Interviewer: The target is an endonuclease from Methylorubrum, possibly just one domain of it.

Target sequence: MICAVYLLAHKRDGTLYLGVTKDLSRRIWEHKTKAAPGFSARYAVDRLVWYEVYDRIDEAIAPEKALKKWRRAWKVALIEAMNPDWSDLYERLNA

Starting minibinder sequence: NNEEEEEAAFLVPVMVTALLNGNDKFGIELLKKFIPGVDEKEFKKAFAALEKAKKAGASKKELEKVAKKELKKLRKEAKKNQ

Predicted starting complex, target first:
């Protein structure tokens, strides 16, 4: 299981969703299958475009809260620093 | 200065993320936008310092400390050219 802070996007430069989870693979699967009702399901925001791994979930809380307050342009820069193509990183988790 | 601290809270994680993902060119171009008037070689030196620390086994937190130090150097260089 992977604890992570993550960003989903609808498409390149699209609507962003910020989340935190104890199990990244399962949580992204829930978003993609709409088993996670709410914002991501309503707006089809299910492409994993960025994530940061933590050893424990309690270490992810402050980073998630800080990132929530970032300007959109800063979140976009963070995504592109990892993933300039805005590729769906979900396949990377399965490797 | 409060603005510089806010920028560091964003620029430091982005510098480290770019380094760890092999996207140093993106990181340099971003820094140029926030720290104008600095020769590109100084930005390359900053990423070289991060790379050296990474090869020496630096953790992500240690890389962030190096990035903070390098960011201060870049800002000093920018002020020198004013």
């Amino acid at each position: 299981m992977i604890c992570a802070v993550y960003l989903l996007a609808h498409k390149r430069d699209g609507t962003l969703y910020l989340g935190v989870t104890k199990d990244l693979s399962r949580r992204i699967w829930e978003h993609k299958t709409k088993a996670a009702p709410g914002f991501s399901a309503r707006y089809a925001v299910d492409r994993l475009v960025w994530y940061e791994v933590y050893d424990r979930i309690d270490e992810a809380i402050a980073p998630e809260k800080a990132l929530k307050k970032w300007r959109r342009a800063w979140k976009v820069a963070l995504i592109e620093a990892m993933n300039p193509d805005w590729s769906d990183l979900y396949e990377r988790l399965n490797a | 200065n409060n603005e510089e601290e806010e920028e560091a809270a964003f620029l430091v994680p982005v510098m480290v993320t770019a380094l760890l993902n092999g996207n140093d060119k993106f990181g340099i171009e971003l820094l140029k936008k926030f720290i104008p008037g600095v020769d590109e070689k100084e930005f390359k030196k900053a990423f070289a310092a991060l790379e050296k620390a990474k090869k020496a086994g630096a953790s992500k937190k240690e890389l962030e400390k190096v990035a903070k130090k390098e960011l201060k150097k870049l800002r000093k260089e920018a002020k020198k050219n004013q």

Designer: The structures and effects on binding are all computed, so they are presumably reasonable guesses rather than measurements.

Interviewer: What happens with A to D at position 18 of the binder?

Designer: The modelled interaction gets much weaker. A18, in the binder's first helix, only grazes the target's A81, and with aspartate there the binder has no reliable predicted placement. A charged group probably fits poorly so close to a nonpolar surface. The starting design remains the baseline.

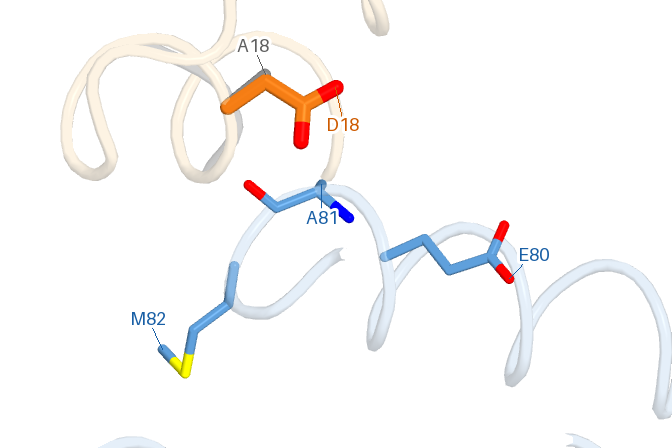
A to D at position 18, overlaid on the baseline pose near target E80, A81 and M82, with the old side chain gray, the new one orange and target residues blue. These views use one predicted model apiece and draw its polar contacts as dashes; a bond that most other predictions lack is treated as absent in the text.

Interviewer: How about N to D at position 23 with K to M at position 60?

Designer: Predicted affinity decreases sharply, and the docking becomes uncertain. The binder's loop residue N23 hydrogen-bonds to the backbone of target A81, while K60, in its fourth helix, forms a salt bridge with target E52. Aspartate lacks asparagine's hydrogen-bond donor and methionine has no charge, so either edit could be responsible.

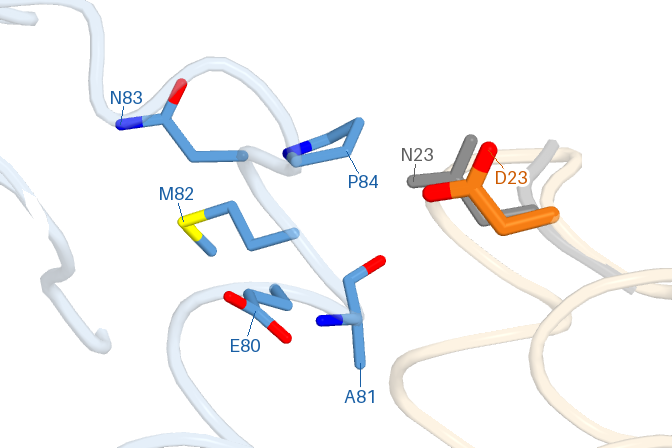
N to D at position 23, overlaid on the baseline pose beside target E80 through P84.

Interviewer: And N to L at position 21 with K to H at position 60?

Designer: That design has a far weaker modelled interaction, with no trustworthy pose. N21, in the first helix, rests against target M82, which leucine might seem to suit. Histidine is shorter than lysine and mostly uncharged, so it may not hold the bridge to target E52, but the effects of the edits can't be separated.

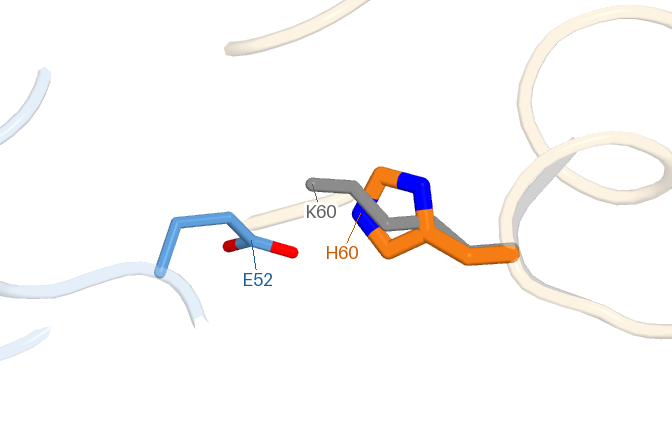
K to H at position 60, overlaid on the baseline pose near target E52.

Interviewer: What comes of N to V at position 23 with F to Y at position 26?

Designer: A large decrease in predicted affinity, again without a dependable pose. Valine's side chain cannot make N23's hydrogen bond. F26, in the binder's second helix, lies against target A77, E80 and A81, where an added hydroxyl might be hard to accommodate. Either or both could matter.

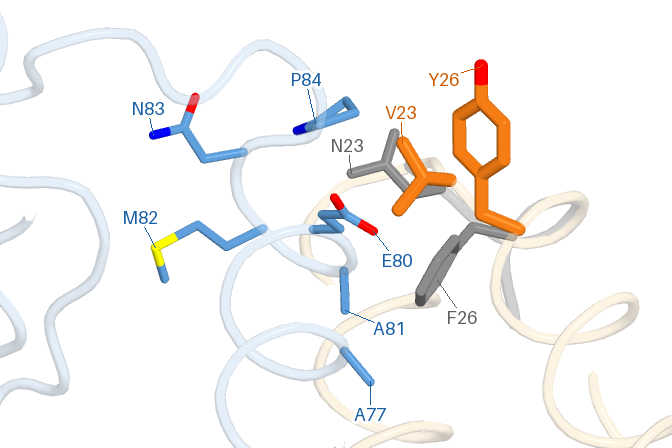
N to V at position 23 and F to Y at position 26, overlaid on the baseline pose near target A77 and E80 through P84.

Interviewer: What does A to Q at position 18 do?

Designer: The modelled interaction gets much weaker, and the binder finds no convincing position. Glutamine is neutral, so charge alone is unlikely to explain the trouble here. Both it and aspartate are larger and more polar than alanine, which suggests a tight, nonpolar space beside target A81.

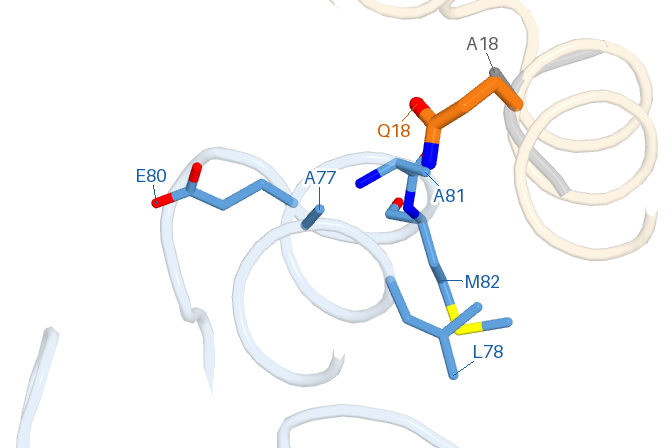
A to Q at position 18, overlaid on the baseline pose near target A77, L78, E80, A81 and M82.

Interviewer: And D to S at position 24?

Designer: Predicted affinity increases, and this design becomes the baseline. Position 24 is in the binder's second helix, and neither residue makes a consistent contact with the target, so the contacts don't explain the gain. An indirect effect on the neighboring loop is possible.

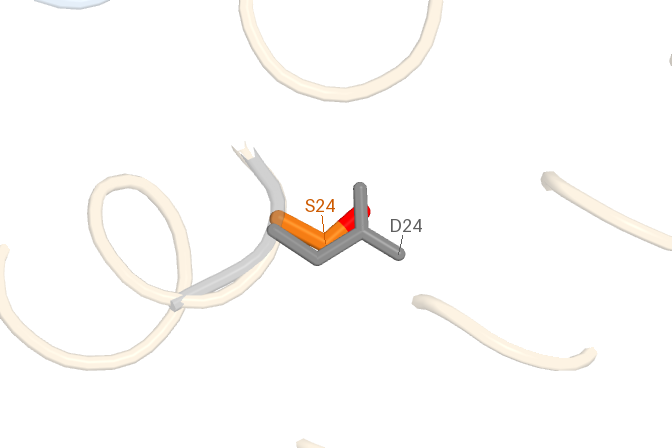
D to S at position 24, with no target residue close enough to be drawn.

Interviewer: With S24 in place, what about F to K at position 26?

Designer: The modelled interaction gets much stronger. Where phenylalanine covered target A77, E80 and A81, lysine lies along E80 and P84 and forms a salt bridge with E80. Its long carbon chain and charged tip seem well suited to this partly acidic edge.

The rest of the interface shifts too. Binder V14 now meets target A77, A18 settles against target A81, and N23 adds a hydrogen bond to the backbone of target M82. Binder F10 loses touch with target A77, and K60 no longer nestles against target E52. The gain may come from this reseating as well as the charge pair. K26 joins the baseline.

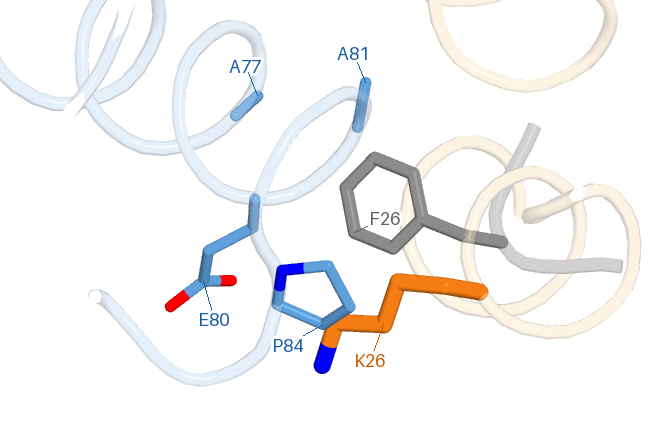
F to K at position 26, with target A77, E80, A81 and P84.

Interviewer: How does A to R at position 18 fare on that baseline?

Designer: Predicted affinity falls steeply, and no reliable pose emerges. A18 now sits directly against target A81, presumably leaving little room for arginine. Acidic, neutral and basic replacements have all fared badly, and all are bigger and more polar than alanine.

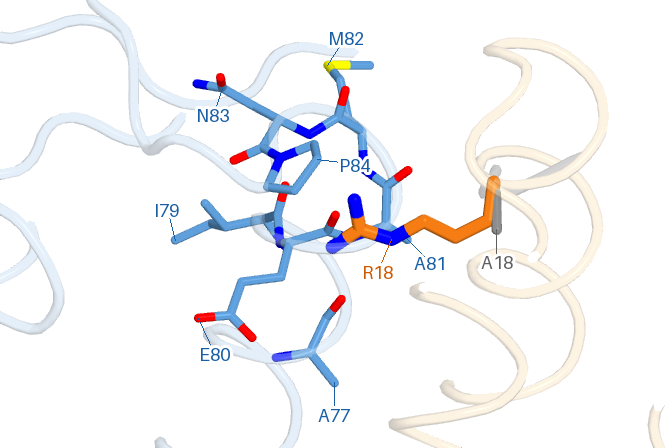
A to R at position 18, overlaid on the baseline pose near target A77 and I79 through P84.

Interviewer: Take E to S at position 6 with V to H at position 14.

Designer: The result is a much weaker modelled interaction and an unresolved placement. Both positions are in the first helix, where E6 only brushes target W74 and V14 fits against target A77 and L78. A polar ring in that greasy patch is the likelier problem, though neither edit appears alone.

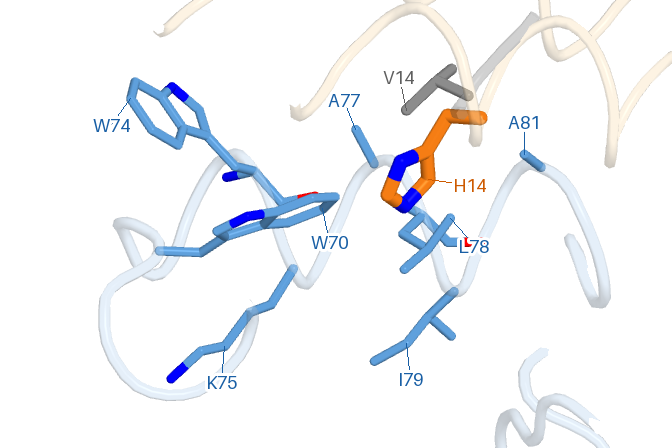
V to H at position 14, overlaid on the baseline pose among target W70, W74, K75, A77, L78, I79 and A81.

Interviewer: What about E to Q at position 6 with L to K at position 30?

Designer: Predicted affinity decreases greatly, and the pose is uncertain. L30, in the second helix, covers target A77, E80 and A81. Lysine there might bury its charge against those alanines, despite the nearby glutamate. But this design, like the previous one, also replaces E6, so I can't rule out that position.

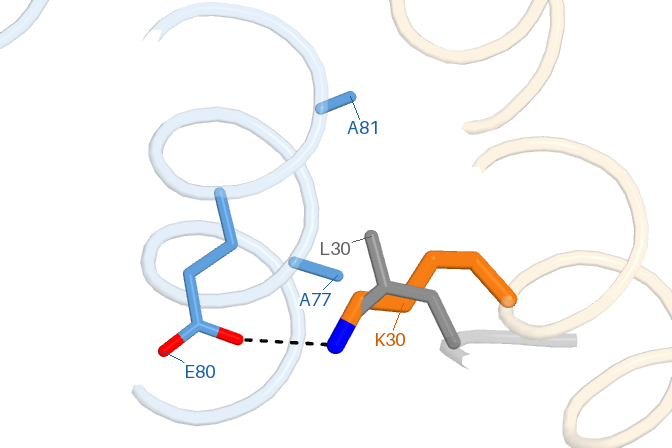
L to K at position 30, with target A77, E80 and A81.

Interviewer: And L to I at position 30, alone?

Designer: The modelled interaction is essentially unchanged. Isoleucine keeps the contacts with target A77, E80 and A81, although binder T17 loses its contact with target L78. A similarly sized hydrophobic side chain seems to serve equally well. The baseline keeps leucine.

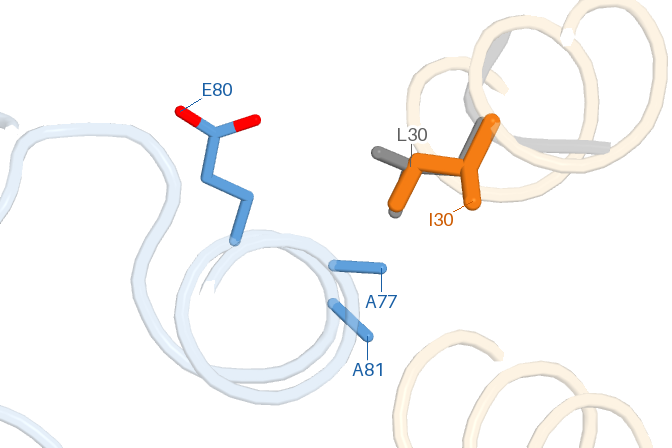
L to I at position 30, with target A77, E80 and A81.

Interviewer: What follows from F to M at position 10?

Designer: A large drop in predicted affinity. Methionine still reaches target W70 and W74 from the first helix, as phenylalanine does, but binder P13 loses target W70 and T17 loses target L78. A flexible chain may brace the helix against the tryptophans less well than a flat, rigid ring.

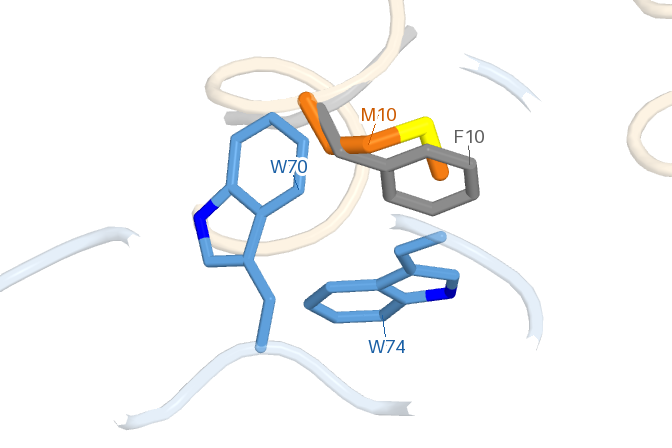
F to M at position 10, with target W70 and W74.

Interviewer: And F to Y at position 10?

Designer: Predicted affinity stays about level. Tyrosine keeps the contacts with target W70 and W74, and its hydroxyl brings no evident benefit. Alongside the methionine result, this suggests the aromatic ring is what matters. F10 stays.

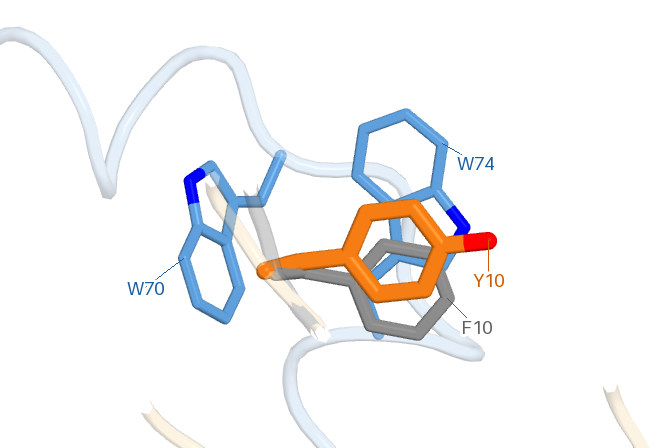
F to Y at position 10, with target W70 and W74.

Interviewer: How about V to I at position 14 with K to I at position 26?

Designer: There is little change in the modelled interaction, so the baseline stands. I14 meets target A77 and L78 as valine does. I26 keeps contact with target P84 but gives up E80 and the salt bridge. Perhaps that bridge is dispensable, and much of lysine's benefit comes from removing phenylalanine. Alternatively, the larger residue at position 14 may offset a loss.

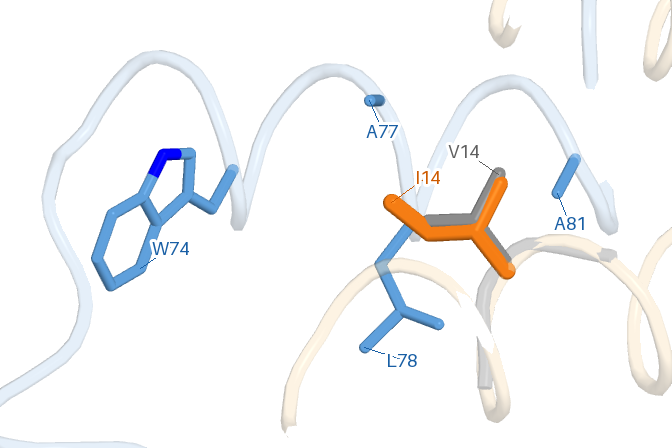
V to I at position 14, with target W74, A77, L78 and A81.

Interviewer: What happens with E to Y at position 7 and P to A at position 13?

Designer: The modelled interaction gets stronger, and both edits enter the baseline. In the first helix, E7 has no steady partner, whereas Y7 lies against target W74. P13 rests on target W70, while A13 only skims W70 and L78. Binder E6 also gains a hydrogen bond to target W70, and F10 regains target A77. Tyrosine adds aromatic contact, and replacing proline may make the helix more regular, but neither edit can take the credit alone.

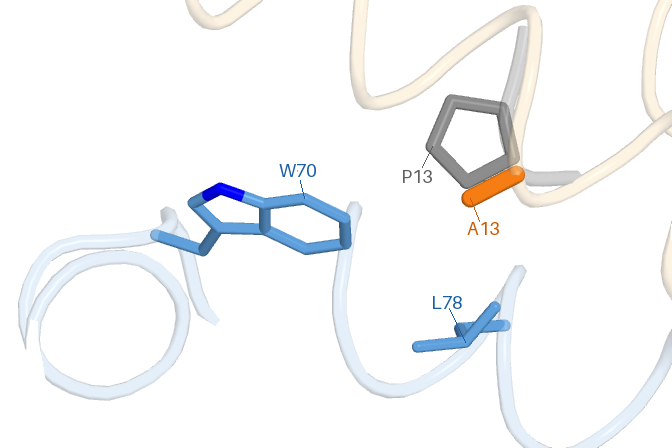
P to A at position 13, with target W70 and L78.

Interviewer: What does N to V at position 23 do by itself?

Designer: Predicted affinity decreases. N23 hydrogen-bonds to the backbone of target A81 and M82 and leans on P84. Valine loses those bonds and makes only glancing contact with A81 and P84, while binder A18 comes away from target A81. The loop's hydrogen bonding probably helps seat the neighboring helix. Asparagine stays.

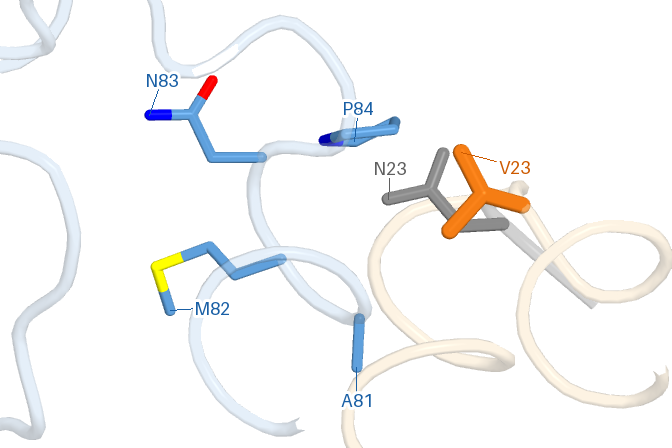
N to V at position 23, with target A81, M82, N83 and P84.

Interviewer: And N to W at position 23?

Designer: Predicted affinity holds about steady. Tryptophan loses the bond to target A81 but keeps a hydrogen bond to the M82 backbone and the contact with P84. Its ring NH can act as a donor, which valine and aspartate side chains cannot, and that may be why such a different shape is tolerated. The baseline keeps N23.

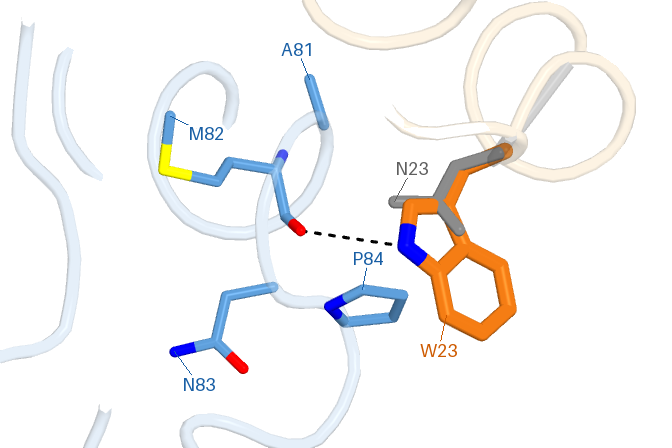
N to W at position 23, with target A81, M82, N83 and P84.

Interviewer: Which design comes out best overall?

Designer: The one carrying E to Y at position 7, P to A at position 13, D to S at position 24 and F to K at position 26. Its modelled interaction is much stronger than the starting design's, and its interface is confidently predicted.

Final sequence: NNEEEEYAAFLVAVMVTALLNGNSKKGIELLKKFIPGVDEKEFKKAFAALEKAKKAGASKKELEKVAKKELKKLRKEAKKNQ

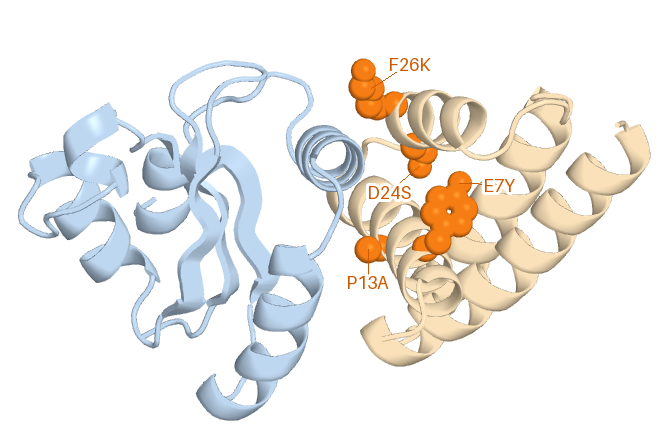
The whole final complex, with the target pale blue, the binder pale orange and side chains that differ from the start as orange spheres.

Interviewer: So what does this target want from a binder?

Designer: The predictions favor close, mostly nonpolar contact along the target's stretch from W70 to M82. Around its tryptophans, they favor aromatics: F or Y at binder position 10, supported in the final design by Y7 and F34 against target W74. Facing target A77 and A81, they favor aliphatic side chains, with V or probably I at position 14, L or I at 30, and a small alanine at 18. Binder T17 and N21 cover target M82.

At the rim, they favor a hydrogen-bond donor at position 23 for the target backbone, and lysine over phenylalanine at 26, near target E80 and P84, though isoleucine may also serve. Serine is preferred to aspartate at 24, for reasons that remain unclear. The final model also pairs binder E3 with target R71, E6 with target W70, and K60 with target E52, but no design isolates their contributions.

The predictions argue against larger polar residues at position 18, methionine at 10 and valine at 23. More tentatively, since the evidence comes from paired edits, they discourage polar or charged residues at 14 and 30, and giving up the lysine at 60.